# Fitting an antibody to a bacterial DUF4160 protein

The binder covers a helical stretch of the target, together with neighboring strand and loop residues, on a surface that mixes hydrophobic and charged side chains. The target is a bacterial DUF4160 domain-containing protein, and the binder is an antibody Fv. Every structure and outcome here is computed, with nothing measured in a lab.

Target sequence: MPKVSEFLGISVYVYYEDHPPPHFHVVYSGDEAVILIDHLRVTRGRLPPRVFGLVLEWAFQHRLELGEVWRQAQAFEPLTRIPPLE

Starting design: VH: EVQLVQSGAEVKKPGESLKISCKGSGYFFSVRFIGWVRQMPGKGLEWMGDIDTIDDETTYSEKFKVQVTISADKSISTAYLQWSSLKASDTAMYYCAREKPFKLDSPSGPLKYWGQGTLVTVSS VL: DIVMTQTPLSLSVTPGQPASISCRSSQSLLDSKGDNLLHWYLQKPGQSPQLLIYKASSRASGVPDRFSGSGSGTDFTLKISRVEAEDVGVYYCSQTLQTPHTFGQGTKVEIK

Predicted starting complex, target first:
Amino acid sequence: MPKVSEFLGISVYVYYEDHPPPHFHVVYSGDEAVILIDHLRVTRGRLPPRVFGLVLEWAFQHRLELGEVWRQAQAFEPLTRIPPLE
Amino acid sequence: EVQLVQSGAEVKKPGESLKISCKGSGYFFSVRFIGWVRQMPGKGLEWMGDIDTIDDETTYSEKFKVQVTISADKSISTAYLQWSSLKASDTAMYYCAREKPFKLDSPSGPLKYWGQGTLVTVSS
Amino acid sequence: DIVMTQTPLSLSVTPGQPASISCRSSQSLLDSKGDNLLHWYLQKPGQSPQLLIYKASSRASGVPDRFSGSGSGTDFTLKISRVEAEDVGVYYCSQTLQTPHTFGQGTKVEIK
Repeated sequence: MPKVSEFLGISVYVYYEDHPPPHFHVVYSGDEAVILIDHLRVTRGRLPPRVFGLVLEWAFQHRLELGEVWRQAQAFEPLTRIPPLE
Repeated sequence: EVQLVQSGAEVKKPGESLKISCKGSGYFFSVRFIGWVRQMPGKGLEWMGDIDTIDDETTYSEKFKVQVTISADKSISTAYLQWSSLKASDTAMYYCAREKPFKLDSPSGPLKYWGQGTLVTVSS
Repeated sequence: DIVMTQTPLSLSVTPGQPASISCRSSQSLLDSKGDNLLHWYLQKPGQSPQLLIYKASSRASGVPDRFSGSGSGTDFTLKISRVEAEDVGVYYCSQTLQTPHTFGQGTKVEIK
């Protein structure tokens, strides 16, 4: 399961051959959520409010990198790591 | 991008009340620690305290604990620094700032994002 | 309270020359993970402070590589390998190991 970033105990994953629309997966403790890259909207699962806010800030900072990692995953390329939350 | 925009300069008299504001980016504000830093004219930086905008928990430097109140209104992404009775010694520049987070539950990180400052002048 | 002491309090530097600022804390700034919670800021004239270095040696985003930090425990150093006109201002060290967070007195850097 390809982890593309980690910060503050939060893990971010993008899977190969995942279905559109572009999204990423977040795991924190026992919670998991699926978030759309374009809208930064949860489509499945949930996160504690502070974790969700941190993830949104991170995703906004790195929205271009997330889009590129999604493209890499669709093309079966090695996934670029994304820097942690600044 | 993260931005903190502070209210404008204030000229007050001793004994008057004052509440200055620090408005931040929308959803980034409601889940972060916001700190306040004082800089007296010609002097260095002093940490006054901070607020966790999730639960409104505040931590104060003992020096400022009874002199000011730190609060926040999440609905408008704004933190406040407030005096009930100003003194001439309160004349200073006041900055709000937000940390680069090192820990989920505590403000142990450096202050990365700073407001432009609010000059408060208290004179007879 | 952790007292932060900077030396020198003032520096006058010829452009292109190195500068070095020392910061000493009254107790160790190592946390349980082995990180030094010591940070450096620059306040340029008329501006808000800006973060330069965090955790003693890590450069903040956008900070030129002529700035470097070193040290551990109680003794820390900020170095500017080649001072430029834009580096003028007051430099502060700061600790976030415990509350109250504290700053050094500042070091004013000027161009000769």

Binder residues are marked HC (heavy chain) or LC (light chain), and unmarked residues belong to the target. Numbering is sequential along each chain.

At the start, HC Tyr27, HC Phe28 and HC Val31 of CDR-H1 lie along the helix. HC Arg32 and HC Arg98 form salt bridges with Glu57, HC Asp52 with Arg50, and HC Lys100 and HC Lys112 with Glu86. In CDR-H3, HC Pro101 meets Leu8, while HC Leu104 rests against Tyr28 and Arg50.

Each trial is built on and compared with the baseline, the best design so far. Mutations carry forward only when they produce a new baseline.

## CDR-H1 and CDR-H3 around the helix

Trial 1. What happens on changing HC tyrosine 27 to histidine and HC arginine 98 to asparagine?

Result: The variant ranks worse and cannot be placed reliably on the target. The tyrosine lies against Leu56 and the arginine pairs with Glu57, so reduced hydrophobic surface or lost charge could be responsible.

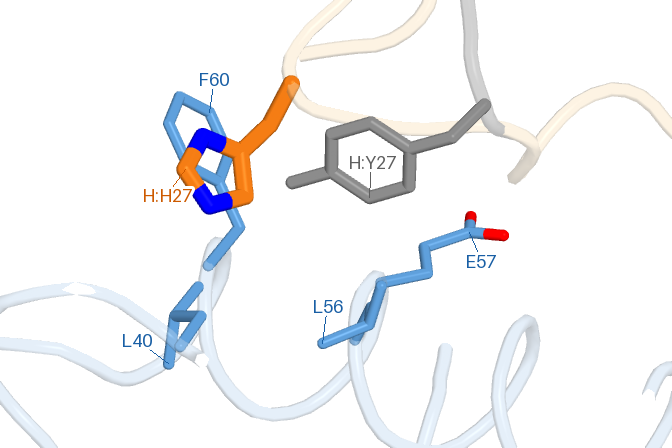
HC tyrosine 27 to histidine, overlaid on the baseline pose near Leu56, Glu57 and Phe60, with the old side chain gray, the new one orange and target residues blue. Only one of the repeated predictions is pictured each time, with dashes for its possible hydrogen bonds; the text counts only contacts that most of the models share.

Trial 2. What about HC phenylalanine 28 to arginine with HC leucine 104 to tyrosine?

Result: It is predicted to bind worse, with no dependable pose. The ring against Glu57 is gone, and tyrosine may fit poorly where leucine meets Tyr28 and Arg50.

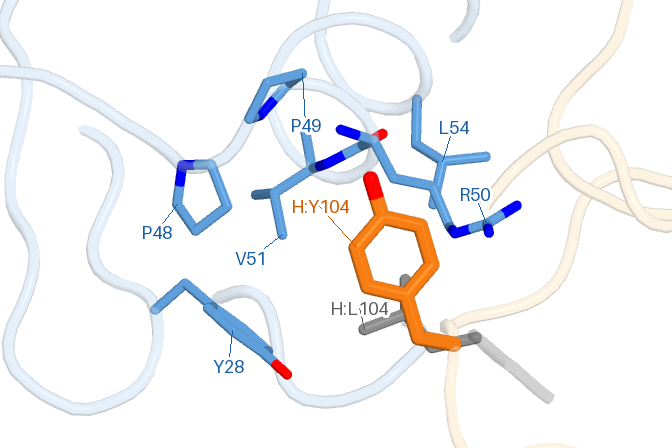
HC leucine 104 to tyrosine, overlaid on the baseline pose near Tyr28 and Arg50.

Trial 3. How do HC lysine 100 to proline and HC proline 101 to leucine fare?

Result: The pair is computed to be unfavorable, and its contacts are uncertain. Proline cannot replace the lysine's salt bridge to Glu86, and shifting this rigid residue may reshape the loop beside Leu8.

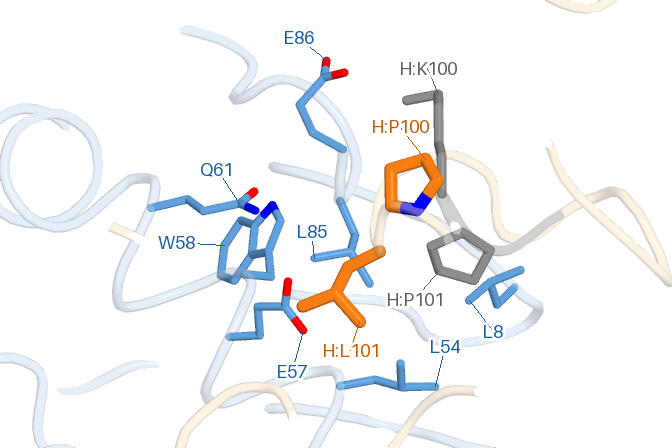
HC lysine 100 to proline and HC proline 101 to leucine, overlaid on the baseline pose near Leu8 and Glu86.

Trial 4. What follows from HC arginine 32 to alanine and HC leucine 104 to phenylalanine?

Result: The design ranks worse, with no trustworthy placement. Alanine lacks the arginine's reach to Leu54 and its charge for Glu57, while phenylalanine may be awkward beside Tyr28.

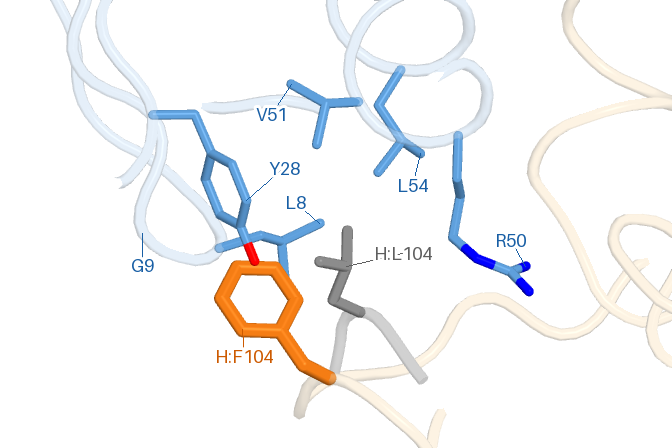
HC leucine 104 to phenylalanine, overlaid on the baseline pose near Leu8 and Tyr28.

Trial 5. What do HC tyrosine 27 to histidine and HC leucine 104 to histidine do?

Result: Binding is predicted to be worse, and the pose is unresolved. Both mutations put a polar ring at a packing site, one by Leu56 and one by Tyr28, where burying it may be costly.

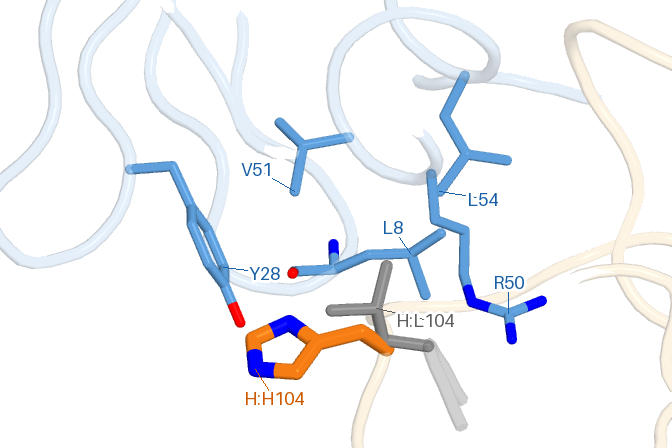
HC leucine 104 to histidine, overlaid on the baseline pose near Tyr28 and Val51.

Trial 6. How about HC tyrosine 27 to isoleucine with HC arginine 32 to asparagine?

Result: This ranks worse, leaving the new contacts in doubt. Short, neutral asparagine cannot keep the salt bridge to Glu57, though losing the ring against Leu56 may also matter.

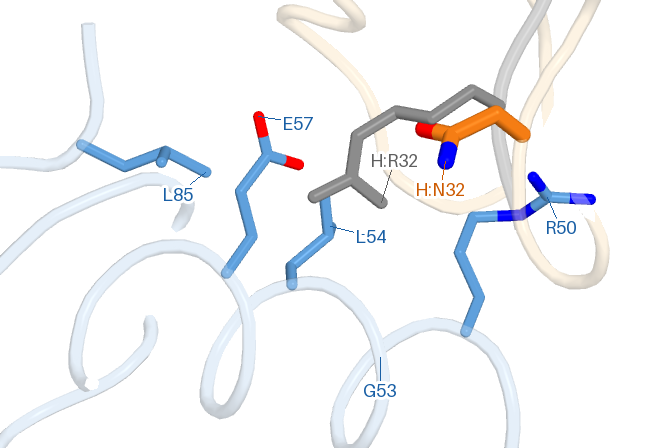
HC arginine 32 to asparagine, near Leu54 and Glu57.

## Around the target's Arg50

Trial 7. What comes of HC valine 31 to isoleucine and HC isoleucine 54 to glutamate?

Result: The change is computed to be unfavorable, and no reliable pose emerges. Both original side chains rest against Arg50. Glutamate offers an opposite charge, but that may not make up for disturbed packing.

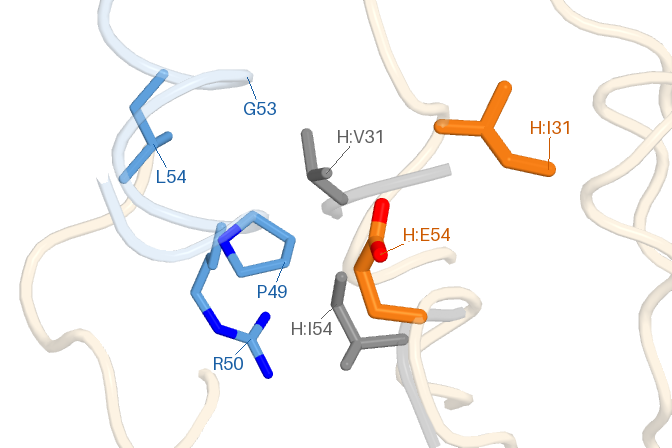
HC valine 31 to isoleucine and HC isoleucine 54 to glutamate, overlaid on the baseline pose near Pro49, Arg50 and Gly53.

Trial 8. What about HC phenylalanine 102 to leucine with HC aspartate 105 to glutamate?

Result: The variant ranks about the same, so the baseline stays. The longer glutamate turns a glancing contact with Arg50 into a salt bridge, either residue at HC 102 only grazes Leu8, and HC Phe28 gains Leu56. The cost of shedding water may offset the new charge pair.

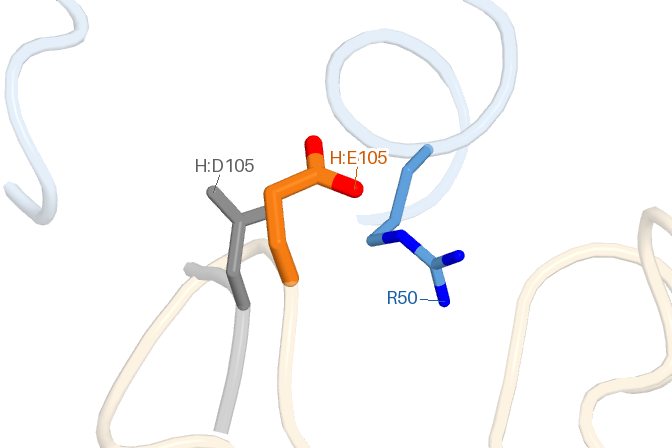
HC aspartate 105 to glutamate, beside Arg50.

## Glu57 and the patch around Leu54

Trial 9. How do HC arginine 32 to histidine and HC proline 101 to isoleucine fare?

Result: The design is predicted to bind far better and becomes the baseline. Histidine hydrogen-bonds to Glu57 in place of the arginine's salt bridge. Where proline meets Leu8, isoleucine reaches Leu54, which the arginine no longer covers.

HC Phe28 gains Leu56 and a backbone hydrogen bond to Glu57, and HC Leu104 gains Ile10. Meanwhile HC Tyr27 leaves Leu56, HC Val31 stops packing against Arg50, and HC Arg98 loses its salt bridge. A closer fit may outweigh the lost charge pairs, but neither mutation can be credited alone.

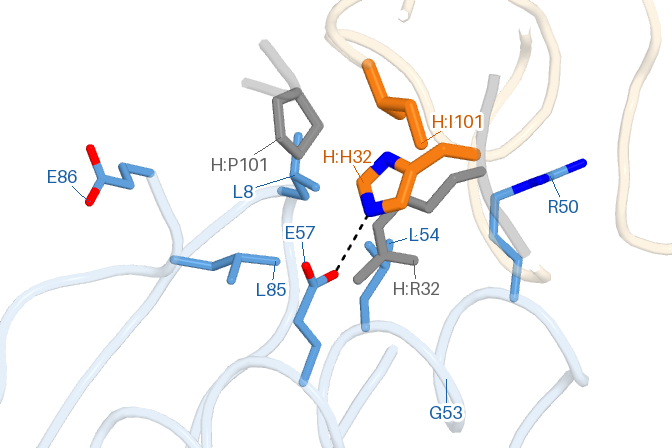
HC arginine 32 to histidine and HC proline 101 to isoleucine, near Leu8, Leu54 and Glu57.

Trial 10. What follows from HC isoleucine 54 to leucine and HC leucine 104 to isoleucine?

Result: It ranks better, and both mutations join the baseline. HC 54 keeps Pro49 and Arg50. HC 104 keeps Leu8 and Tyr28 while trading Ile10 for Arg50 and Val51, and HC Phe33 leaves Arg50. With size and hydrophobicity nearly unchanged, different branching is the likely explanation.

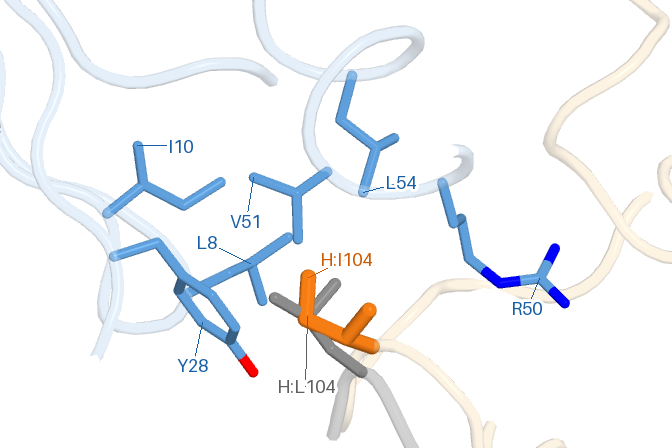
HC leucine 104 to isoleucine, among Leu8, Tyr28, Arg50 and Val51.

Trial 11. What do HC phenylalanine 28 to alanine and HC isoleucine 104 to methionine do?

Result: Together they are computed to be unfavorable. Alanine stays by Glu57 but loses Leu56 and Phe60, while methionine adds Ile10 and Leu54. The missing ring, or the cost of ordering a flexible methionine, may outweigh those gains.

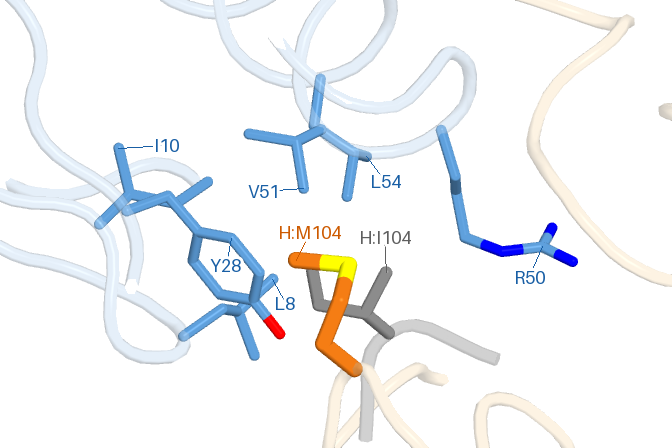
HC isoleucine 104 to methionine, among Ile10, Tyr28 and Leu54.

Trial 12. How about HC isoleucine 101 to proline with HC aspartate 105 to glutamate?

Result: This ranks far worse. Isoleucine in this baseline covers Leu8 and Leu54, whereas proline only brushes Leu8. Glutamate adds just a faint contact with Tyr28 and appears tolerated in trial 8, making proline the likelier cause.

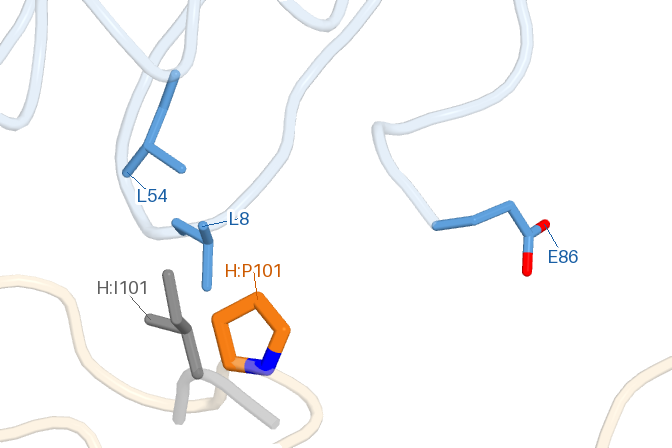
HC isoleucine 101 to proline, near Leu8 and Leu54.

Trial 13. What comes of HC valine 31 to leucine and HC isoleucine 104 to phenylalanine?

Result: Predicted binding is far worse, with no dependable pose. The valine sits against Gly53 while its backbone hydrogen-bonds to Arg50, and the isoleucine nestles by Tyr28 and Val51. Extra bulk at either site could push the helix away.

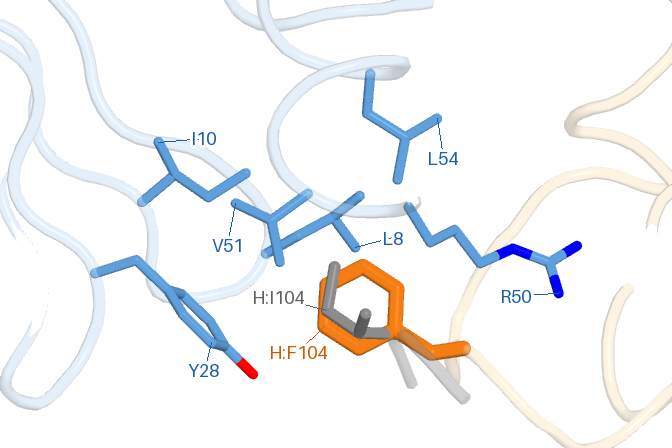
HC isoleucine 104 to phenylalanine, near Tyr28, Arg50 and Val51.

Trial 14. What if HC isoleucine 104 to phenylalanine comes with HC lysine 112 to alanine?

Result: The variant ranks worse. Phenylalanine adds Ile10, Leu54 and a backbone hydrogen bond to Arg50, but HC Ile101 loses Leu8, perhaps through crowding. Alanine also removes a positive charge that grazes Glu86. The milder drop than in trial 13 hints that HC Leu31 contributes to that loss.

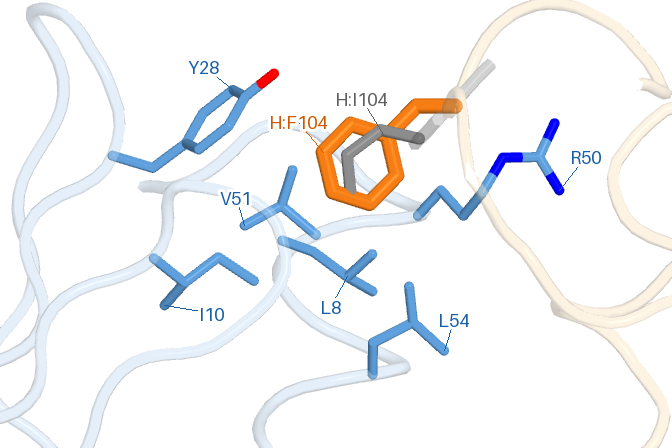
HC isoleucine 104 to phenylalanine, near Leu8, Ile10 and Leu54.

## CDR-H1 and the interface rim

Trial 15. How do HC phenylalanine 28 to isoleucine and HC histidine 32 to asparagine fare?

Result: The pair is computed to be strongly unfavorable. Isoleucine meets Gly53 and Leu56 but misses the ring's contacts with Glu57 and Phe60. Asparagine fails to keep the hydrogen bond to Glu57, so both mutations plausibly loosen the hold on the helix.

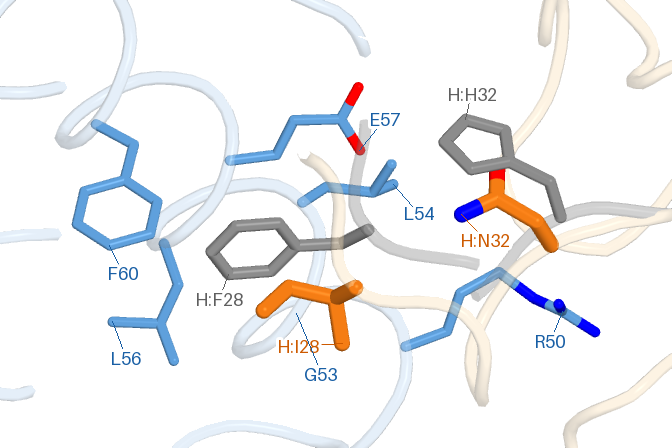
HC phenylalanine 28 to isoleucine and HC histidine 32 to asparagine, near Leu56, Glu57 and Phe60.

Trial 16. What about HC tyrosine 27 to isoleucine with HC lysine 100 to asparagine?

Result: It ranks far worse. HC 27 goes from brushing Glu57 to resting against Phe60, and neither residue at HC 100 has a lasting target contact. The contacts do not explain this loss.

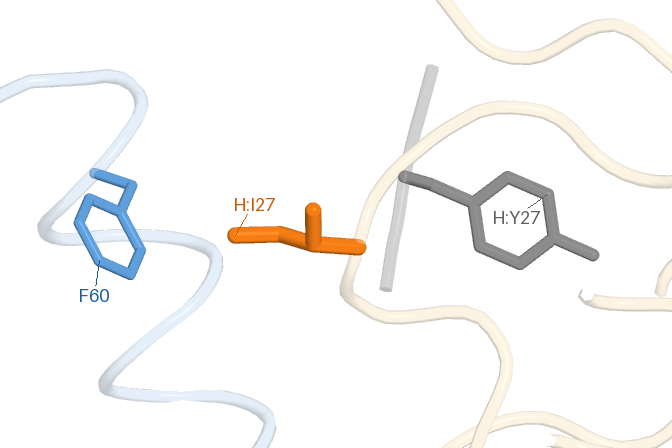
HC tyrosine 27 to isoleucine near Phe60, with the old binder overlaid on the new pose.

Trial 17. What follows from HC phenylalanine 28 to lysine and HC valine 31 to glutamate?

Result: The design is predicted to bind far worse, and in a different pose. Both positions leave the helix: lysine meets Tyr15 and pairs with Glu32, while glutamate hydrogen-bonds to His25 near the like-charged Asp18. Charges seem poor substitutes for the hydrophobic contacts along the helix.

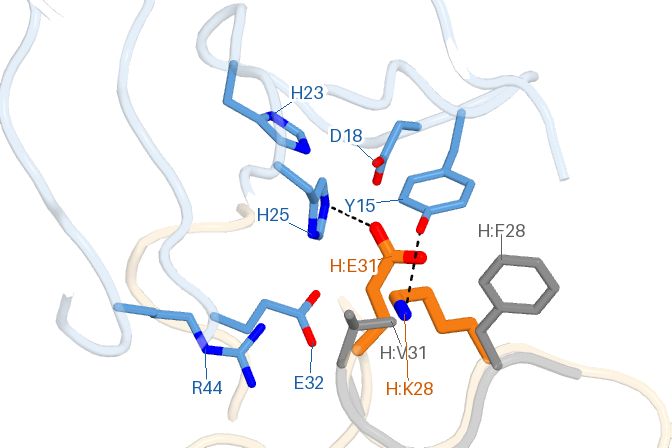
HC phenylalanine 28 to lysine and HC valine 31 to glutamate near Tyr15, Asp18, His25 and Glu32, with the old binder overlaid on the new pose.

Trial 18. What do HC aspartate 105 to glutamate and LC serine 58 to threonine do?

Result: The variant ranks better and becomes the baseline. Neither original residue holds a steady target contact. Glutamate only grazes Tyr28, and threonine stays out of contact. HC Pro107 now rests against Arg50, so a loop adjustment may help, but the cause remains unclear.

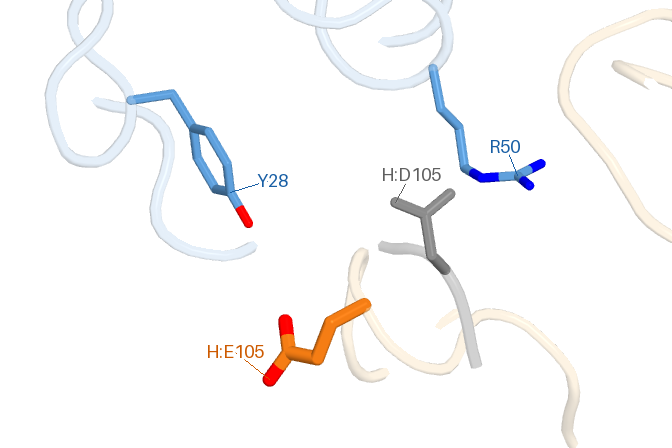
HC aspartate 105 to glutamate, near Tyr28 and Arg50.

## The whole interface

The best design comes from trial 18 and ranks far better than the start, with a confidently predicted interface. It carries HC His32, HC Leu54, HC Ile101, HC Ile104, HC Glu105 and LC Thr58.

Final design: VH: EVQLVQSGAEVKKPGESLKISCKGSGYFFSVHFIGWVRQMPGKGLEWMGDIDTLDDETTYSEKFKVQVTISADKSISTAYLQWSSLKASDTAMYYCAREKIFKIESPSGPLKYWGQGTLVTVSS VL: DIVMTQTPLSLSVTPGQPASISCRSSQSLLDSKGDNLLHWYLQKPGQSPQLLIYKASTRASGVPDRFSGSGSGTDFTLKISRVEAEDVGVYYCSQTLQTPHTFGQGTKVEIK

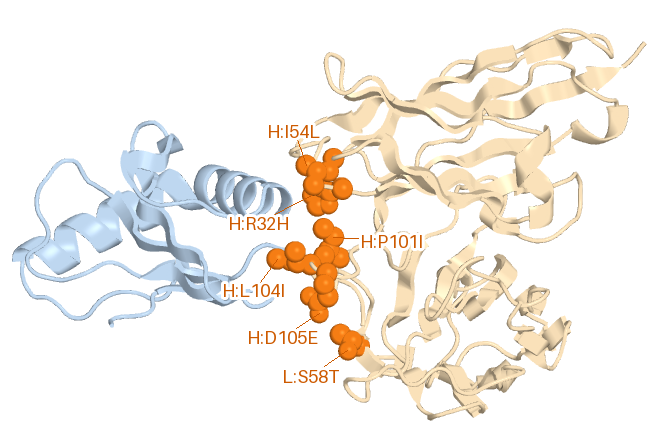
The final complex, with the target pale blue, the binder pale orange and side chains that differ from the start as orange spheres.

The predictions favor close hydrophobic packing by the heavy chain, supported by a few polar contacts. Along the helix, they favor an aromatic ring at HC 28 across Leu56, Glu57 and Phe60, a compact valine at HC 31 against Gly53, and a histidine at HC 32 hydrogen-bonded to Glu57. Arg50 pairs with HC Asp52, which is never varied, and is flanked by HC Leu54 and HC Pro107. Branched aliphatic side chains suit HC 101 and HC 104, where isoleucines together cover Leu8, Ile10, Tyr28, Val51 and Leu54.

The predictions disfavor losing the ring at HC 28, bulk or charge at HC 31, alanine or asparagine at HC 32, a return to proline at HC 101, and rings at HC 104. Variants replacing HC Tyr27 or HC Lys100 also rank worse, even when those residues make little contact. Because every mutation is tested with a partner, these preferences are inferences. Overall, they favor a well-matched shape over simply adding bulk or salt bridges.